Supplementary Note: Stepwise changes to an antibody Fv directed at an SH3b domain-containing protein from Sphingopyxis

The target was the SH3b domain-containing protein from Sphingopyxis, of which the sequence used may be a single domain: MLSMTTALALAMQTAAVPAPPACPAGLAAGSARIWVYSAPSAGARKTAKLRPGSPLFICNANAGWLYVLYRDRRHSCPGTAAGLDLRYTSTCASGWLPRHRVAIVSR

The starting antibody, with each chain numbered sequentially from its first residue, was: VH: EVQLVESGGGLVQPGGSLRLSCAASGYSIYDNIQHWVRQAPGKGLEWVGMIMTKLNNTRFNPNFKDRFTISADTSKNTAYLQMNSLRAEDTAVYYCATDTKSTFALAYWGQGTLVTVSS VL: DIQMTQSPSSLSASVGDRVTITCKSSQSLYIVHLKKNALAWYQQKPGKAPKLLIYWASKLQSGVPSRFSGSGSGTDFTLTISSLQPEDFATYYCQQDHSVPHTFGQGTKVEIK

Every structure, and every gain or loss in binding described here, is a computer model's prediction; none was measured.

1. The first candidate carried heavy-chain Asp31→His, in CDR-H1, and the change was predicted to be neutral, so the working design kept Asp31. In the starting model the backbone of Asp31 hydrogen-bonded to target Arg87, and the backbone of His31 did the same. Around it, heavy-chain Ser102 came into contact with Arg87, while heavy-chain Arg59 lost a side-chain hydrogen bond to the backbone of target Arg74. Because the contact at position 31 came from the backbone, the identity of the side chain probably mattered little.

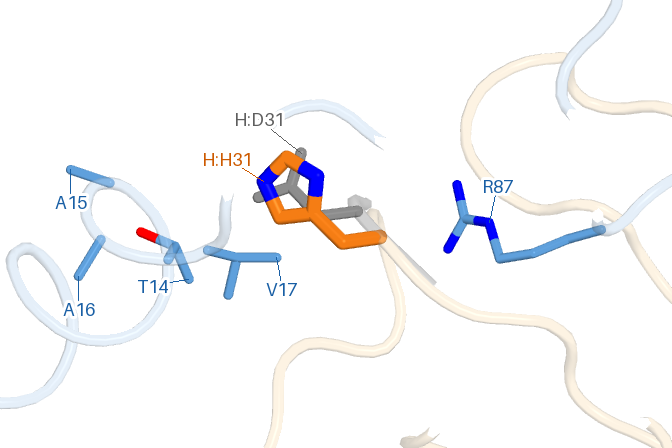
Close-up of heavy-chain Asp31→His, with the old side chain in gray, the new one in orange and target residues, including Arg87 and Ala15, in blue. Only one of the repeated predictions is pictured each time, with dashes for its possible hydrogen bonds; the text goes by what most predictions agree on, which may be fewer bonds.

2. Heavy-chain Asp31→Glu/Arg59→Gly, in CDR-H1 and CDR-H2, was superior by the score, and both changes were carried forward. The backbone bond from position 31 to target Arg87 was preserved. Arg59 had hydrogen-bonded through its side chain to the backbone of target Arg74; Gly59 made no lasting contact. Elsewhere, heavy-chain Met52 reached target Pro78, Asn57 hydrogen-bonded to target Ser76, and Ser102 touched Arg87. Removing a positive charge close to another arginine may have helped, but the pair alone could not show which change mattered.

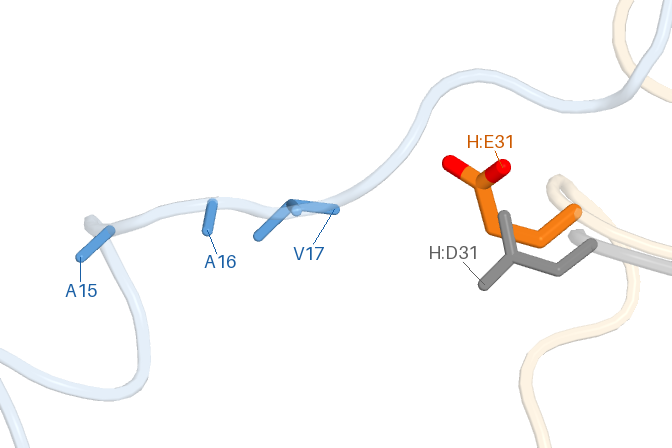
Close-up of heavy-chain Asp31→Glu, with target residues Ala15, Ala16 and Val17.

3. Light-chain Val32→Leu, in CDR-L1, was expected neither to help nor to hurt, and Val32 stayed in the working design. Val32 lay against target Asn60, Tyr67 and Trp96, on the strands of the domain, and its backbone hydrogen-bonded to Asn60. Leu32 covered the same three residues but lost that backbone bond. Both side chains are greasy and similar in size, so the retained hydrophobic contact probably offset the loss.

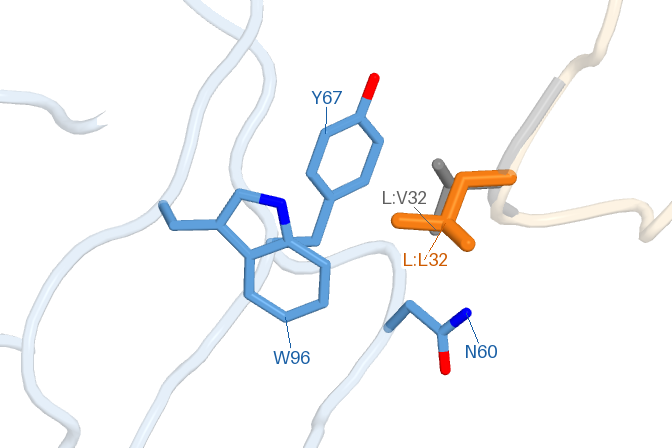
Close-up of light-chain Val32→Leu, with target residues Asn60, Tyr67 and Trp96.

4. Heavy-chain Glu31→Asp, which restored the original CDR-H1 residue while leaving Gly59 in place, was predicted to be neutral; Glu31 was retained. The backbone hydrogen bond to target Arg87 was present with either residue. Since Asp and Glu performed alike beside Gly59, the earlier gain from the paired changes more likely came from replacing Arg59 than from lengthening the acid at position 31.

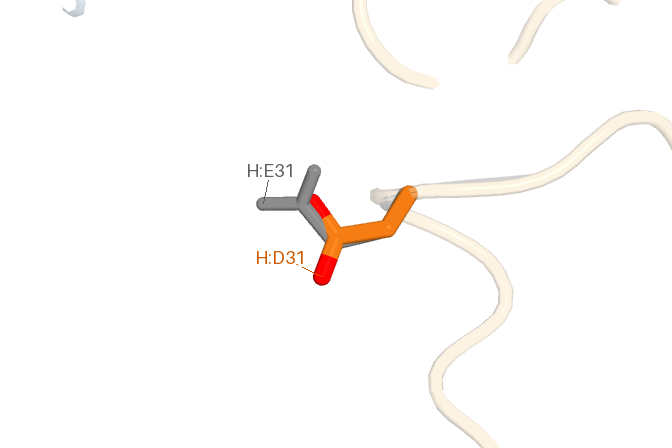
Close-up of heavy-chain Glu31→Asp, with the old binder laid onto the new pose and no target residue near enough to be drawn.

5. Heavy-chain Phe104→Pro, in CDR-H3, was expected to be a far weaker binder and was not adopted. Phe104 had rested its aromatic ring against target Leu86 and Arg87, at the start of the helical segment. With Pro104 the model could no longer place the antibody reliably, so no replacement contacts could be read. The likeliest reason is the loss of a large aromatic side chain from this site, since proline offers much less surface.

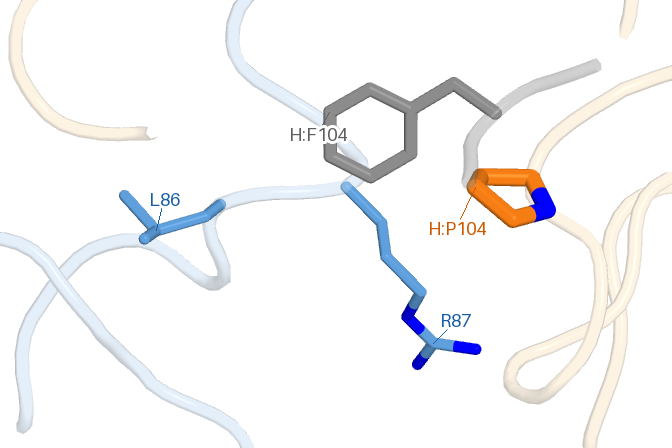
Close-up of heavy-chain Phe104→Pro, with target residues Leu86 and Arg87.

6. Heavy-chain Lys54→Trp/light-chain Leu34→Trp, in CDR-H2 and CDR-L1, was predicted to be strongly deleterious, and the working design was unchanged. Both original residues had sat at the margins of the interface: Lys54 made only slight contact with target Tyr88, and Leu34 with target Leu86. The model found no dependable arrangement for the doubly changed antibody. Two bulky tryptophans may have been too large for these places, but the contacts do not establish this, nor do they show which change did the harm.

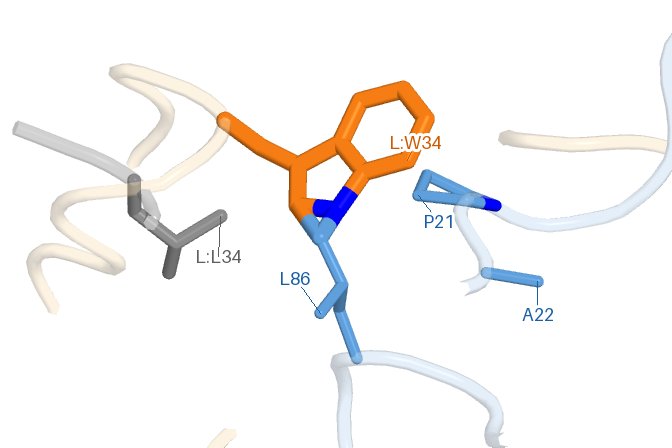
Close-up of light-chain Leu34→Trp, with target residues Pro21, Ala22 and Leu86.

7. Light-chain His33→Tyr, in CDR-L1, was predicted to be neutral, and His33 remained. His33 had nestled among target Cys59, Leu69 and Thr89 and hydrogen-bonded to Thr89. Tyr33 kept the hydrogen bond and the contacts with Cys59 and Thr89, exchanged Leu69 for Tyr67 and Leu86, and was accompanied by the loss of light-chain Val32's contact with target Trp96. Both residues are aromatic and can hydrogen-bond, which plausibly explains why one could stand in for the other.

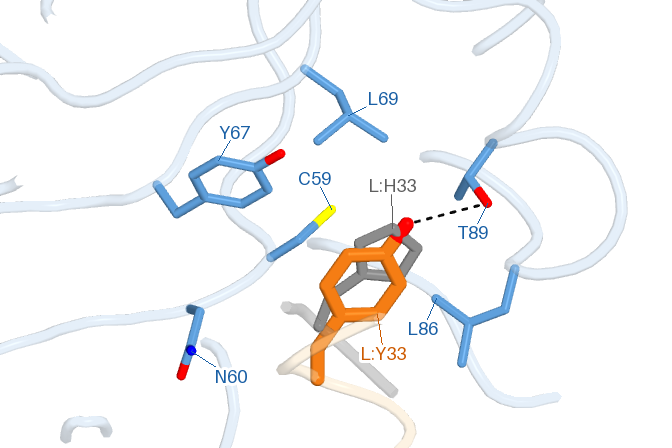
Close-up of light-chain His33→Tyr, with target residues Cys59, Tyr67, Leu69, Leu86 and Thr89 among those drawn.

8. Heavy-chain Met52→Trp/Lys54→Ile, both in CDR-H2, was inferior by the score, and by a wide margin; neither change was kept. Met52 had bridged target Pro78, Tyr88 and Thr91, linking the loop to the helix, whereas Lys54 only grazed Tyr88. No trustworthy placement emerged for the altered antibody. Because Met52 was the more engaged of the two, a rigid, larger tryptophan there is a reasonable suspect, though the pair leaves the cause unresolved.

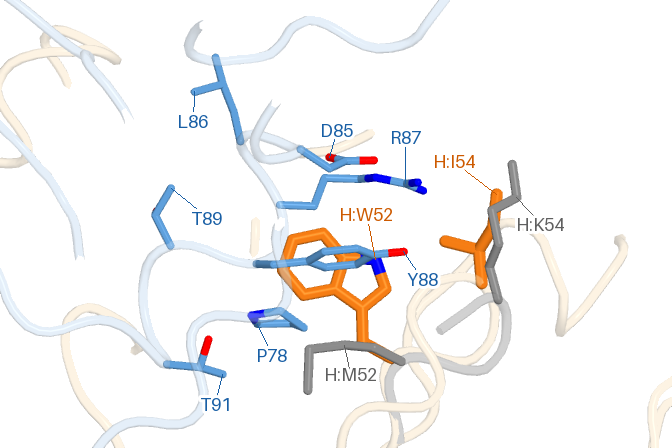
Close-up of heavy-chain Met52→Trp/Lys54→Ile, with the variant laid onto the earlier design's pose and target residues including Pro78, Tyr88 and Thr91.

9. Light-chain Val32→Thr/His102→Lys, in CDR-L1 and CDR-L3, was expected to be a weaker binder, and the working design stood. Thr32 preserved the backbone hydrogen bond to target Asn60 but lost the side-chain contacts with Asn60, Tyr67 and Trp96. His102 had both touched and hydrogen-bonded to target Ser90; Lys102 did neither consistently. The more polar threonine probably suited the greasy strand surface less well, but the loss at Ser90 may have contributed equally.

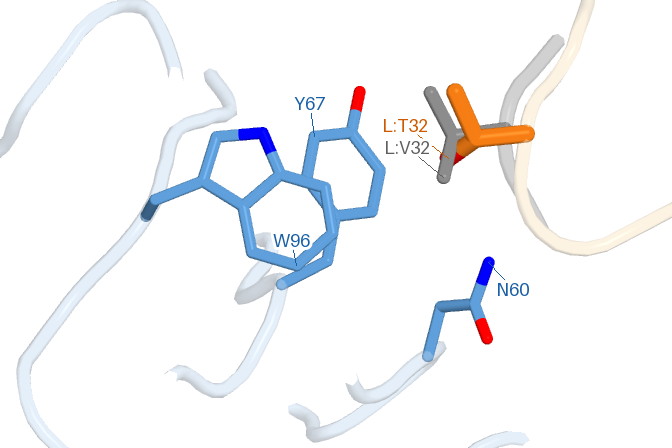
Close-up of light-chain Val32→Thr, with target residues Asn60, Tyr67 and Trp96.

10. Heavy-chain Phe104→Lys/light-chain His102→Tyr, in CDR-H3 and CDR-L3, was expected to hurt severely, and neither change was taken up. Light-chain Tyr102 reproduced the histidine's contact and hydrogen bond with target Ser90. Lys104, by contrast, left Leu86 and Arg87 and came only loosely near Thr89 and Ser90. Heavy-chain Ile33 also lost Arg87, and Met52 lost Pro78 and Thr91. The pattern points towards Lys104, whose positive charge would be poorly matched to Arg87, but the two changes were not separated.

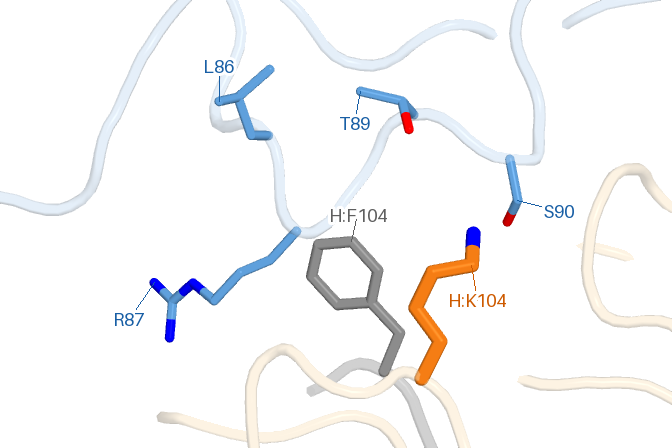
Close-up of heavy-chain Phe104→Lys, with target residues Leu86, Arg87, Thr89 and Ser90.

11. Heavy-chain Ser102→Ala/light-chain Val100→Asn, in CDR-H3 and CDR-L3, was predicted to be highly deleterious, so both original residues were retained. Ser102 had touched target Arg87, and Ala102 did not. Asn100 kept the backbone-to-backbone hydrogen bond with target Ser90 but gave up the side-chain contacts with Ser90 and Thr91, and light-chain His102 lost its close fit against Ser90. Loss of contact at both sites may explain part of the decline, but not how it was divided.

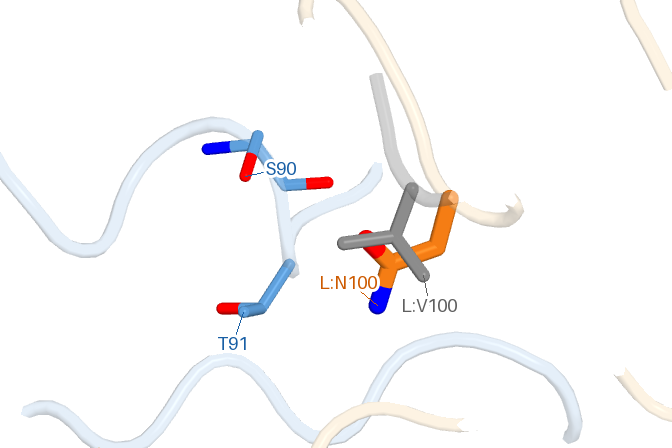
Close-up of light-chain Val100→Asn, with target residues Ser90 and Thr91.

12. Heavy-chain Phe104→Ser, in CDR-H3, was far inferior by the score, and Phe104 was kept. The phenylalanine had again been lying against target Leu86 and Arg87; with serine in its place, the model gave no reliable position for the antibody. Serine is small and polar, so it probably could not replace the hydrophobic surface that the aromatic ring had supplied.

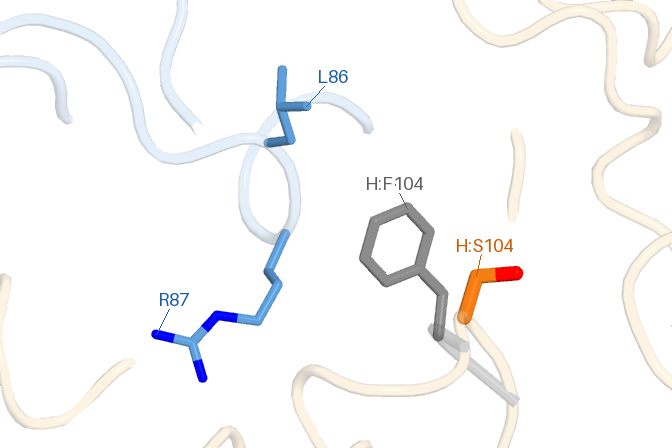
Close-up of heavy-chain Phe104→Ser, with the variant laid onto the earlier design's pose and target residues Leu86 and Arg87.

13. Heavy-chain Met52→Asn/light-chain Val100→Ile, in CDR-H2 and CDR-L3, was expected to be a much weaker binder and was set aside. Met52 had spanned target Pro78, Tyr88 and Thr91, while Val100 had met Ser90 and Thr91 and shared a backbone-to-backbone hydrogen bond with Ser90. The modelled complex lost any dependable arrangement. The shorter, polar asparagine may have been unsuited to Met52's hydrophobic role, although the part played by isoleucine remains unknown.

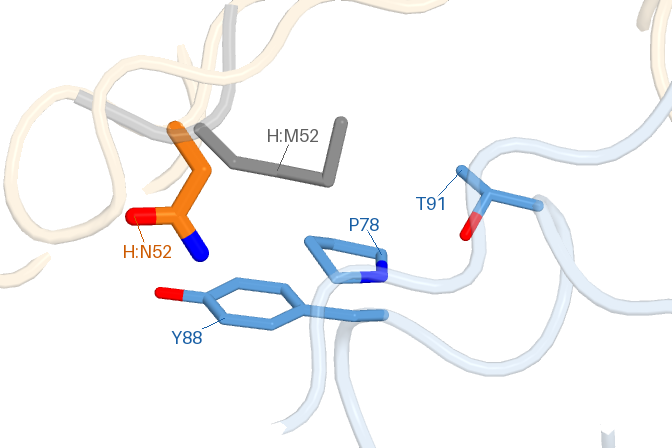
Close-up of heavy-chain Met52→Asn, with the variant laid onto the earlier design's pose and target residues Pro78, Tyr88 and Thr91.

14. Heavy-chain Gly59→Glu, in CDR-H2, was predicted to be beneficial, and Glu59 entered the working design. Gly59 had made no lasting contact with the target. Glu59 hydrogen-bonded to target Ser76 and lay against target Thr91, so a silent position now touched both the loop and the helix. Its negative charge may also have suited surroundings that include target Arg74, in keeping with the earlier result when Arg59 was removed.

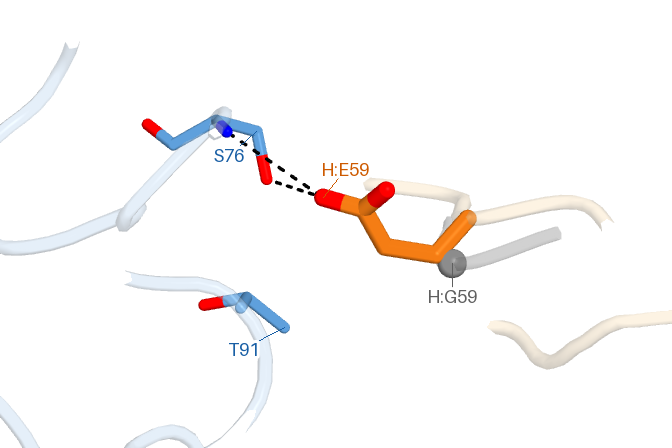
Close-up of heavy-chain Gly59→Glu, with target residues Ser76 and Thr91.

15. Heavy-chain Leu55→Met, in CDR-H2, was expected to help, and it was carried forward alongside Glu59. Leu55 had rested against target Pro78 and Tyr88. Met55 kept both contacts and added target Thr80, further along the same loop. Methionine is longer and more flexible than leucine while remaining hydrophobic, which probably allowed the wider reach.

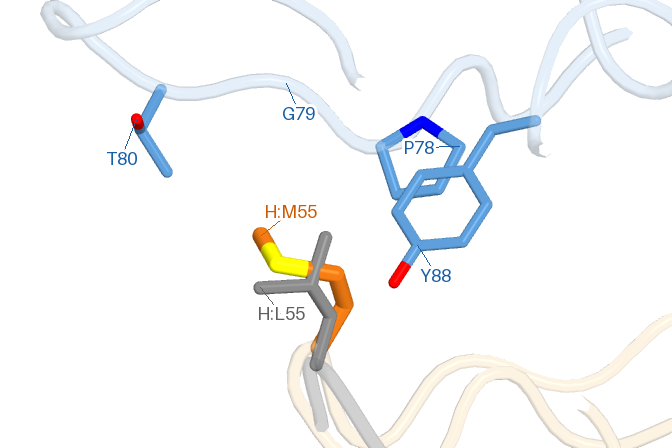
Close-up of heavy-chain Leu55→Met, with target residues Pro78, Gly79, Thr80 and Tyr88.

16. Light-chain Ile31→Asn, in CDR-L1, was predicted to be neutral, and Ile31 was retained. Ile31 had touched target Thr89, a contact Asn31 did not maintain. Light-chain His33 also lost Leu69, while the backbone of light-chain Val32 gained a hydrogen bond to Asn60. That gain may have balanced the lost contacts, which would fit a modest role for Ile31.

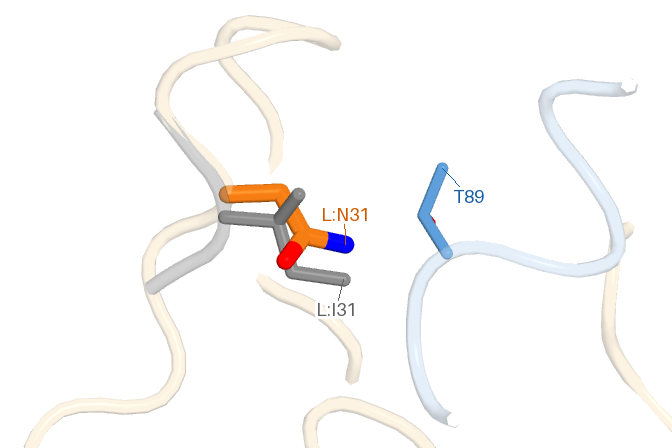
Close-up of light-chain Ile31→Asn, with target residue Thr89.

The best design overall was therefore the one holding heavy-chain Glu31, Met55 and Glu59, predicted to be a far stronger binder than the starting antibody: VH: EVQLVESGGGLVQPGGSLRLSCAASGYSIYENIQHWVRQAPGKGLEWVGMIMTKMNNTEFNPNFKDRFTISADTSKNTAYLQMNSLRAEDTAVYYCATDTKSTFALAYWGQGTLVTVSS VL: DIQMTQSPSSLSASVGDRVTITCKSSQSLYIVHLKKNALAWYQQKPGKAPKLLIYWASKLQSGVPSRFSGSGSGTDFTLTISSLQPEDFATYYCQQDHSVPHTFGQGTKVEIK

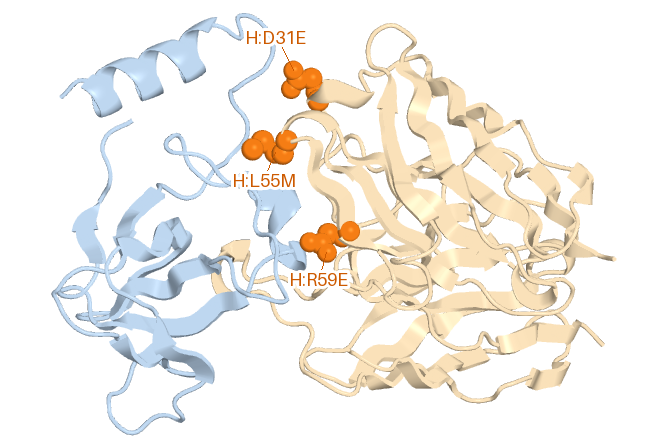
The whole final complex, with the target in pale blue, the binder in pale orange and the side chains that differ from the start shown as orange spheres.

Taken together, the predictions favored a binder that joined the target's 76–80 loop, its 86–91 helical segment and the neighboring strand surface. Heavy-chain position 104 called most clearly for a large aromatic residue against Leu86 and Arg87: proline and serine each failed alone, and lysine failed in a pair. Hydrophobic, flexible methionine was favored at heavy-chain 55, and probably at 52, although both replacements tested at 52 came with a second change. At heavy-chain 59 the predictions preferred glutamate to glycine, and probably glycine to arginine, which advises against added positive charge there. Heavy-chain 31 tolerated Asp, Glu or His while its backbone held Arg87.

On the light chain, position 32 accepted valine or leucine against Tyr67 and Trp96, and position 33 accepted histidine or tyrosine, both able to bond with Thr89. Valine at 100 and histidine at 102 were the safer choices beside Ser90, but their replacements were tested only in pairs. Asparagine was tolerated at position 31. Tryptophan at heavy-chain 54 and light-chain 34 was best avoided together; the separate effects remain open.